User: What chemical problem does this site pose for a binder? The target is an amine oxidase domain-containing protein from Alphaproteobacteria, possibly just one domain of it.

Target sequence: MRIGIIGAGMAGLSCAHALRDQGHHPVLFDKSRGPGGRMSTRRIDTPLGEAAFDHGAQYLTARDPAFVAQVDRWAQAGHVARWSPAGSDAWVGTPAMNAPVRAMASDLDVRWNMAIDSLHHDGEWRIGDERYDVAIVAVPAEQVAPLVATHDGALADAARSAVSDPCWTVMAAFDGPVPLACDRVTDLGAIGSAVRNSAKPGRTGPEAWVLQAKADWSREHLEDTPDMVEQALLAAFADHIGAASPNVIATSAHRWRYAKTNALDRGAFWNADIQLGACGDWLLGPRIEAAWLSGQRLASLVGPTGSTAAEGDH

Starting 68-residue minibinder: DDDDDDDEEIKKLVKRFLRLARKERGKNPERFKSLQKIFFIIQKMIKRGDSFETIASLLIETIRELER

Predicted complex (target, then binder):
Amino acid sequence: MRIGIIGAGMAGLSCAHALRDQGHHPVLFDKSRGPGGRMSTRRIDTPLGEAAFDHGAQYLTARDPAFVAQVDRWAQAGHVARWSPAGSDAWVGTPAMNAPVRAMASDLDVRWNMAIDSLHHDGEWRIGDERYDVAIVAVPAEQVAPLVATHDGALADAARSAVSDPCWTVMAAFDGPVPLACDRVTDLGAIGSAVRNSAKPGRTGPEAWVLQAKADWSREHLEDTPDMVEQALLAAFADHIGAASPNVIATSAHRWRYAKTNALDRGAFWNADIQLGACGDWLLGPRIEAAWLSGQRLASLVGPTGSTAAEGDH
Amino acid sequence: DDDDDDDEEIKKLVKRFLRLARKERGKNPERFKSLQKIFFIIQKMIKRGDSFETIASLLIETIRELER
Repeated sequence: MRIGIIGAGMAGLSCAHALRDQGHHPVLFDKSRGPGGRMSTRRIDTPLGEAAFDHGAQYLTARDPAFVAQVDRWAQAGHVARWSPAGSDAWVGTPAMNAPVRAMASDLDVRWNMAIDSLHHDGEWRIGDERYDVAIVAVPAEQVAPLVATHDGALADAARSAVSDPCWTVMAAFDGPVPLACDRVTDLGAIGSAVRNSAKPGRTGPEAWVLQAKADWSREHLEDTPDMVEQALLAAFADHIGAASPNVIATSAHRWRYAKTNALDRGAFWNADIQLGACGDWLLGPRIEAAWLSGQRLASLVGPTGSTAAEGDH
Repeated sequence: DDDDDDDEEIKKLVKRFLRLARKERGKNPERFKSLQKIFFIIQKMIKRGDSFETIASLLIETIRELER
């Protein structure tokens, strides 16, 4: 079958790979210029060179045996490395956090720079100028309802009910080493997590830290300016470091309004009557592993023959 | 519109500034430290939405001093 997938993040890419392995023909659409999404990396030129910051997800964990096997394949291909500051089951993309999603996208038909604002159904799906047997929505929950509301009200309502935690993220480059022994520190007042991004495997450039605020703090300051957030989180970080803090040479702030979505316990969504599906972390859990698993689960519901029977296999 | 052209011009000036500043790193450490501070100020000016004229004037003045 020809299958149109809206969203080329972890869930969409996972689903596409599984569907292709079943003999289907997935085509993915994403409004972004390239792979990354919540696994993205920002770069800032500085007088000391280019600083890089994984400003979304700081690491991924692998616990489910199927995802462990996937991560092992990425590790053998050089796309991830172990990252012990977050535990023995933690990994980071190499040389940047988006490396595994870049690898997944590289052998799929992904149409970048293509925002899909609507889906049309008249016995088959029209996405852009092409027709598809199946439509899959693999975008974050906040983007799902506008796409599907006229087609599946239950899916639209489920997506609207997803509750998300925000995360303010401050990226800072320094003119010298921050005098902390650990590359990851948690619970520093307003800061939930502080990570020495420059010390992750495969990174180069000046001393670079990613400071992610606690969800409650982020919610309280959601509409503050980026400059106010930078000032607040850098002050909290400097208070922890003390008088030996090096000078900040570049900063940036990013607001993730929907950073972590409290999941519905559905795994995936499939409407066999109109051949419409949804996958994403919001259907299973607020983790990269859960996004991958949700994509895999949706692909199993579509099946190799496009069966309309409810989960005929396990 | 005019804001898109201004943003692109600022990006060009910043790239030129950084190229010149990096050349000073080994030659004049004190001047290089001053350029790092100027860069930080420029970044704050851009983020808070200072006018193109204000940001460009600082960049152009500094670039001229470095090219002298």

Advisor: The binder has to cover nonpolar side chains without stranding the polar groups among them. The target offers a loop carrying T46, P47 and L48, a strand running through I249, A250 and T251, and the acidic residues D45, D227 and E230. Every structure and binding outcome here is computed, with no measurement behind it.

User: What does the binder mutation F39L do?

Advisor: F39L is predicted to impair binding severely. In the starting design, F39 on the binder's second helix rests against the target's T46 and P47, whereas the mutant has no reliable pose. Leucine is still nonpolar, so the broad aromatic face is probably what is missed. The starting design stays.

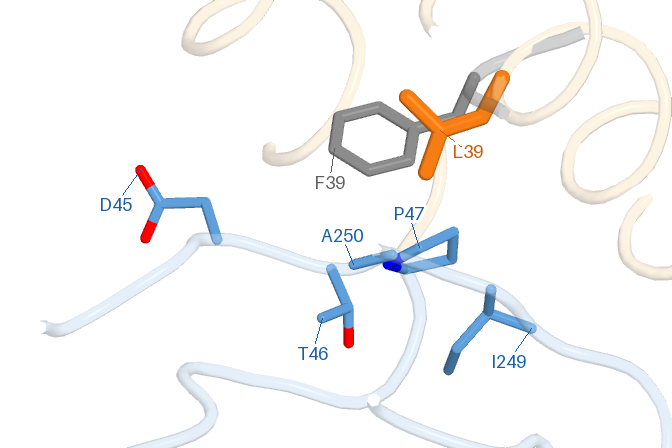
Binder mutation F39L near target D45, T46, P47, I249 and A250, with the old side chain gray, the new one orange and target residues blue. Throughout, dashed lines are the polar contacts of just the one model drawn; only those that persist from model to model count as bonds in the text.

User: What about R25E, on the first helix?

Advisor: R25E is a poorer predicted binder and is dropped. The binder's R25 lies against the target's L48, a contact its long carbon chain can supply. Glutamate is shorter and brings negative charge toward an already acidic site. Either could matter, but the mutant's placement is too uncertain to tell.

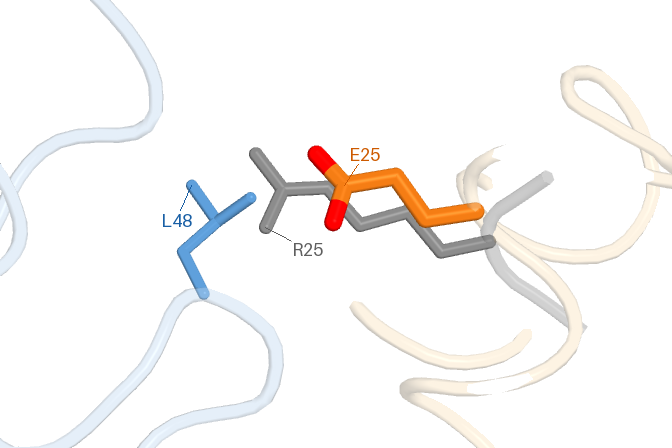
Binder mutation R25E beside target L48.

User: And L18T, on the same helix?

Advisor: L18T brings a large predicted loss and is set aside. The binder's L18 fits against the target's D45, T46 and P47, and with threonine no dependable complex emerges. A shorter, more polar side chain probably covers this stretch less well, and threonine is also less suited to a helix.

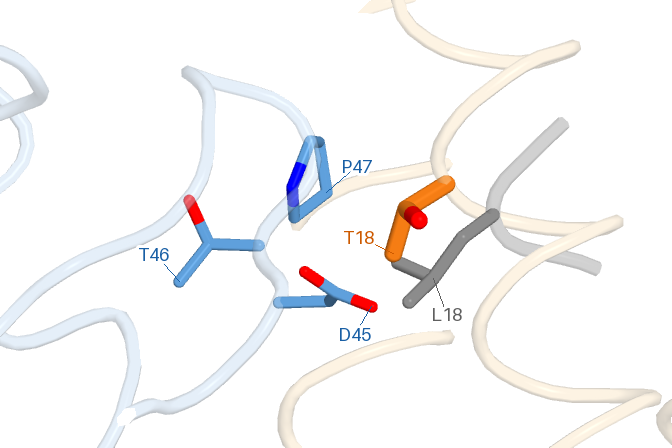
Binder mutation L18T with target D45, T46 and P47.

User: How does K44P fare?

Advisor: This mutant is expected to be a much weaker binder, so it is not kept. The binder's K44 forms a salt bridge with the target's D227. Proline removes the charge and may also distort the second helix. With no trustworthy pose for the mutant, those effects cannot be separated.

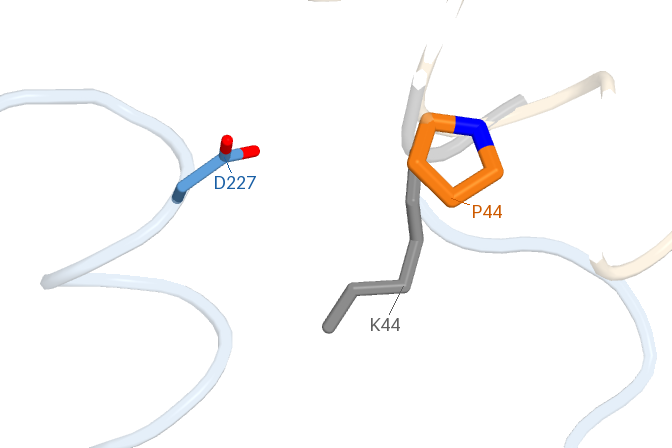
Binder mutation K44P near target D227.

User: What happens with F39M?

Advisor: F39M is a far poorer predicted binder, and the starting design remains the best so far. This mutant cannot be placed on the target with confidence. Methionine is long and nonpolar, but its flexible chain apparently cannot replace a rigid ring against the target's T46 and P47.

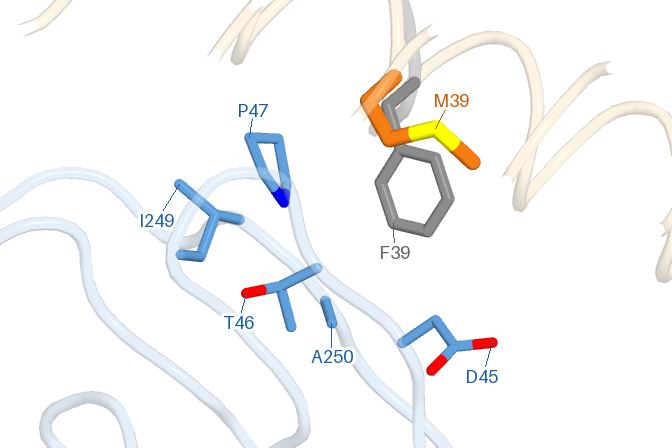
Binder mutation F39M among target D45, T46, P47, I249 and A250.

User: And K47A?

Advisor: K47A is predicted to improve binding and becomes the best design so far. The binder's K47 makes a salt bridge with the target's E230 and hydrogen bonds to the side chain and backbone of T251, while alanine makes no lasting contact. However, the binder's F40 now reaches T251, and its Q43 hydrogen bonds to that residue's backbone. Removing the lysine may let these neighbors settle against the strand.

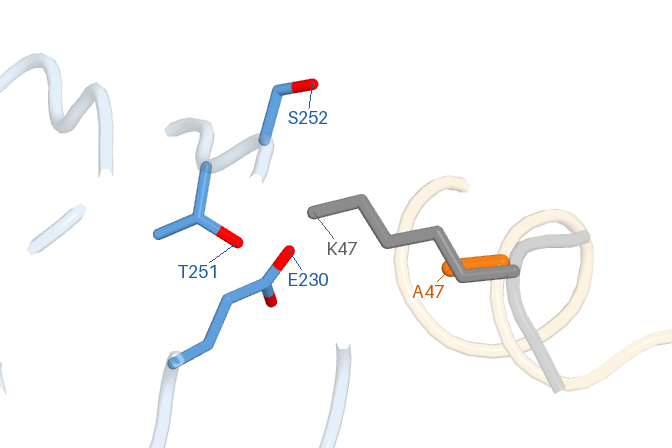
Binder mutation K47A near target E230, T251 and S252.

User: What does D1S do on top of that?

Advisor: D1S leaves predicted binding essentially unchanged and is not carried forward. The position lies in a loop at the binder's N-terminus, where neither aspartate nor serine holds a contact with the target.

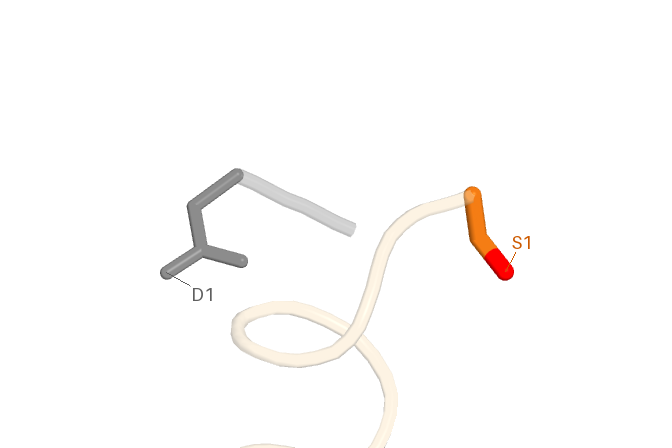
Binder mutation D1S, with the old binder laid onto the new pose and no target residue close enough to draw.

User: What about F32R?

Advisor: A large predicted loss follows from F32R, so the K47A design stands. F32, on the binder's second helix, covers the target's P47 and L48, and the arginine mutant has no convincing pose. A charged group is probably a poor substitute for a ring against these nonpolar side chains.

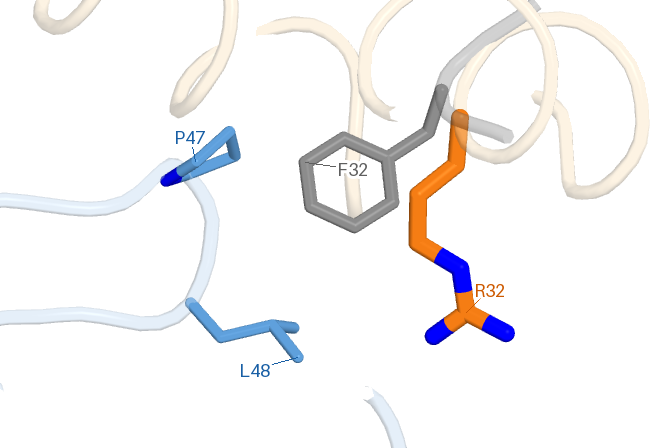
Binder mutation F32R laid onto the earlier design's pose, beside target P47 and L48.

User: How does Q43H do?

Advisor: Q43H is a better predicted binder and joins K47A in the best design so far. The binder's Q43 touches the target's A250 and hydrogen bonds to the backbone of T251. Histidine keeps both interactions and also presses against the target's I44 and T251. Its ring seems to suit a spot that offers both a backbone partner and surface to cover.

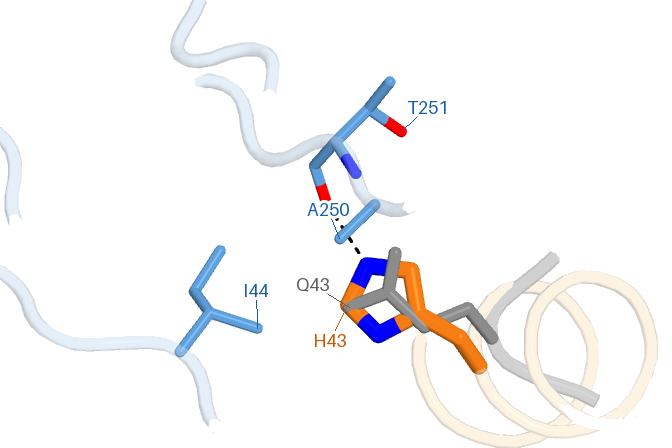
Binder mutation Q43H with target I44, A250 and T251.

User: And Q36L?

Advisor: The Q36L mutant is expected to be a stronger binder, and the mutation is carried forward with K47A and Q43H. In the preceding design, the binder's Q36 meets the target's P47 and L48. Leucine keeps those contacts and adds I249, spanning loop and strand. The likely benefit is that a nonpolar side chain replaces an amide in nonpolar surroundings.

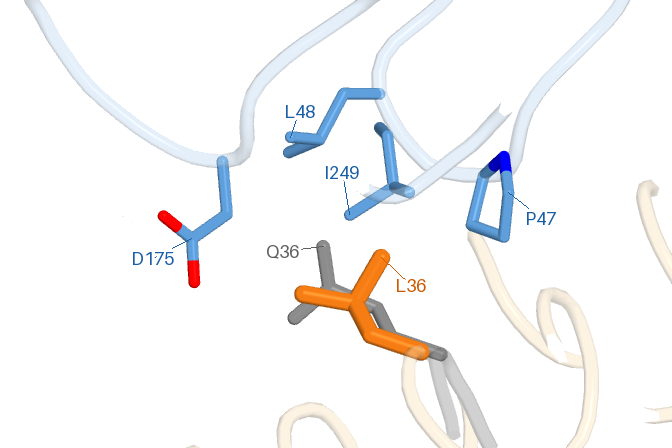
Binder mutation Q36L among target P47, L48, D175 and I249.

User: What does F32R do in this new background?

Advisor: F32R is again predicted to impair binding, though less severely, and is not kept. Where phenylalanine covers the target's P47 and L48, arginine only grazes L48. The binder's R25 also loses its contact with L48, while its F40 gains one with the target's T251. That addition apparently does not make up for the poorer coverage of the loop.

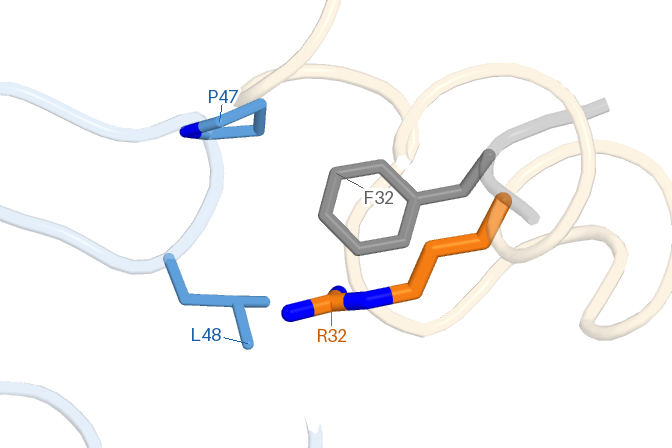
Binder mutation F32R beside target P47 and L48.

User: What about K11E?

Advisor: K11E makes no appreciable difference to predicted binding, so the lysine stays. Neither residue at this position on the binder's first helix engages the target steadily, which probably explains why reversing the charge is tolerated.

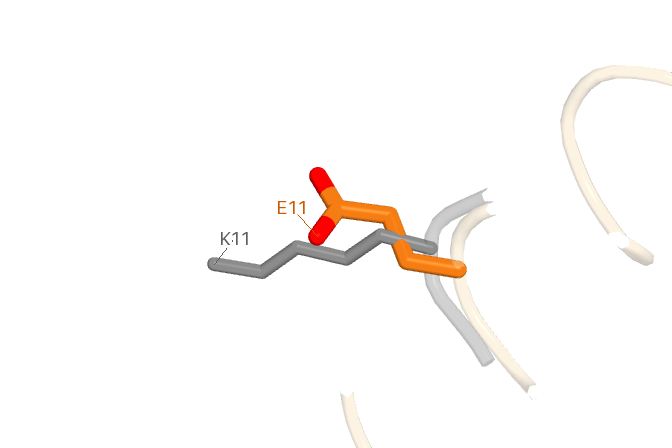
Binder mutation K11E, with no target residue near enough to draw.

User: And R25I?

Advisor: R25I is expected to be a much weaker binder and is dropped. The binder's arginine reaches the target's L48, but isoleucine loses that contact and merely brushes P47. Together with R25E, this suggests that the position needs reach, and perhaps positive charge, more than a purely nonpolar side chain.

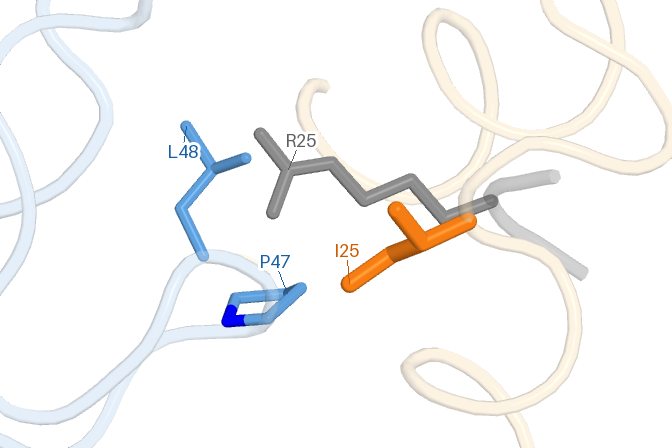
Binder mutation R25I near target P47 and L48.

User: What happens if A47K puts the lysine back?

Advisor: Predicted binding stays about level with A47K, so alanine is retained. The binder's K47 regains its salt bridge with the target's E230 and its hydrogen bonds to T251, but the binder's K44 loses its salt bridges with D227 and E230. The lysines may be competing for the same acidic patch. The earlier advantage of alanine therefore seems to depend on the surrounding residues.

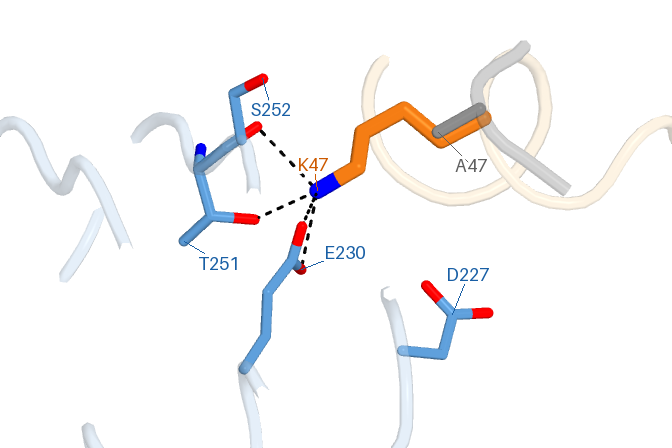
Binder mutation A47K with target D227, E230, T251 and S252.

User: How does F39V fare?

Advisor: F39V gives a large predicted loss and is not adopted. In the best design so far, the binder's F39 touches the target's I249 as well as T46 and P47, while the valine mutant has no well-defined pose. As with leucine and methionine, nonpolar character without the ring appears insufficient.

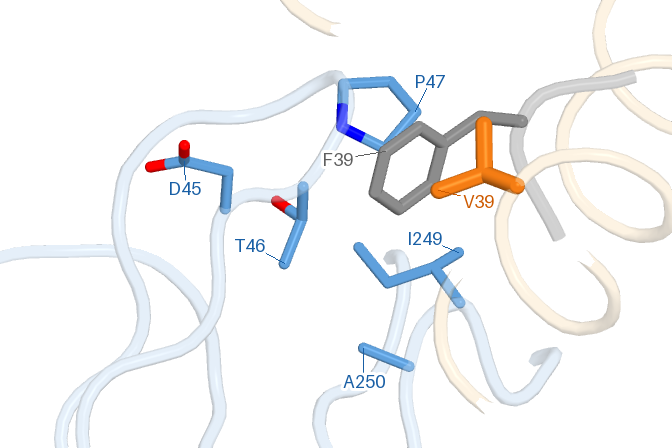
Binder mutation F39V among target D45, T46, P47, I249 and A250.

User: And L36Y?

Advisor: L36Y is predicted to impair binding sharply, so leucine stays. Tyrosine keeps leucine's contacts with the target's P47, L48 and I249 and extends to D175. Elsewhere, though, the binder's R22 comes away from the target's P47, R25 from L48, and F40 from V248. The larger ring may wedge the surfaces apart, costing more than it adds.

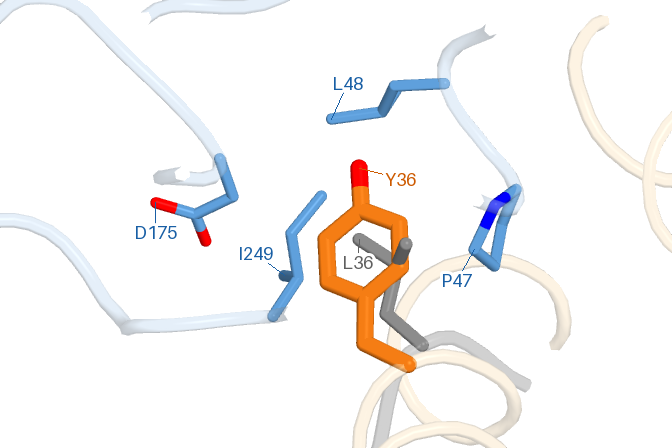
Binder mutation L36Y among target P47, L48, D175 and I249.

User: Which design comes out best overall?

Advisor: The design carrying Q36L, Q43H and K47A does. It is a far better predicted binder than the start, and its interface is modelled with confidence.

Its sequence is: DDDDDDDEEIKKLVKRFLRLARKERGKNPERFKSLLKIFFIIHKMIARGDSFETIASLLIETIRELER

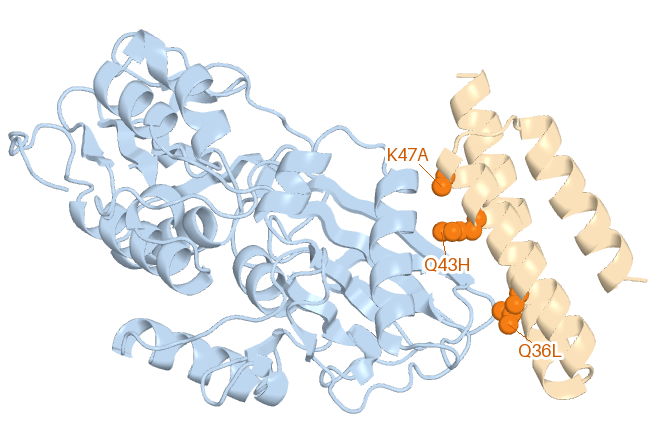
The whole final complex, with the target pale blue, the binder pale orange and the side chains that differ from the start shown as orange spheres.

User: So what does this target want from a binder?

Advisor: The predictions favor close nonpolar coverage of the target's T46, P47 and L48 and the nearby I249. On the binder, that means phenylalanine at 32 and 39, leucine at 18 and 36, and a long arginine at 25. The binder's F40 covers the target's V248 to A250, and its R22 forms a salt bridge with D45 and a hydrogen bond to the T46 backbone, although neither position is tested by mutation.

Along the target's strand, they favor histidine at binder position 43, which combines packing with a hydrogen bond to the T251 backbone. The binder's K44 pairs with the target's D227 and E230 and hydrogen bonds to T251. Alanine suffices at binder position 47, where a lysine brings no net predicted gain.

On the binder, the predictions argue against aliphatic or methionine replacements for F39, arginine at 32, threonine at 18, shorter side chains at 25, proline at 44 and a bulky tyrosine at 36. The mutations at positions 1 and 11, away from the interface, have little predicted effect.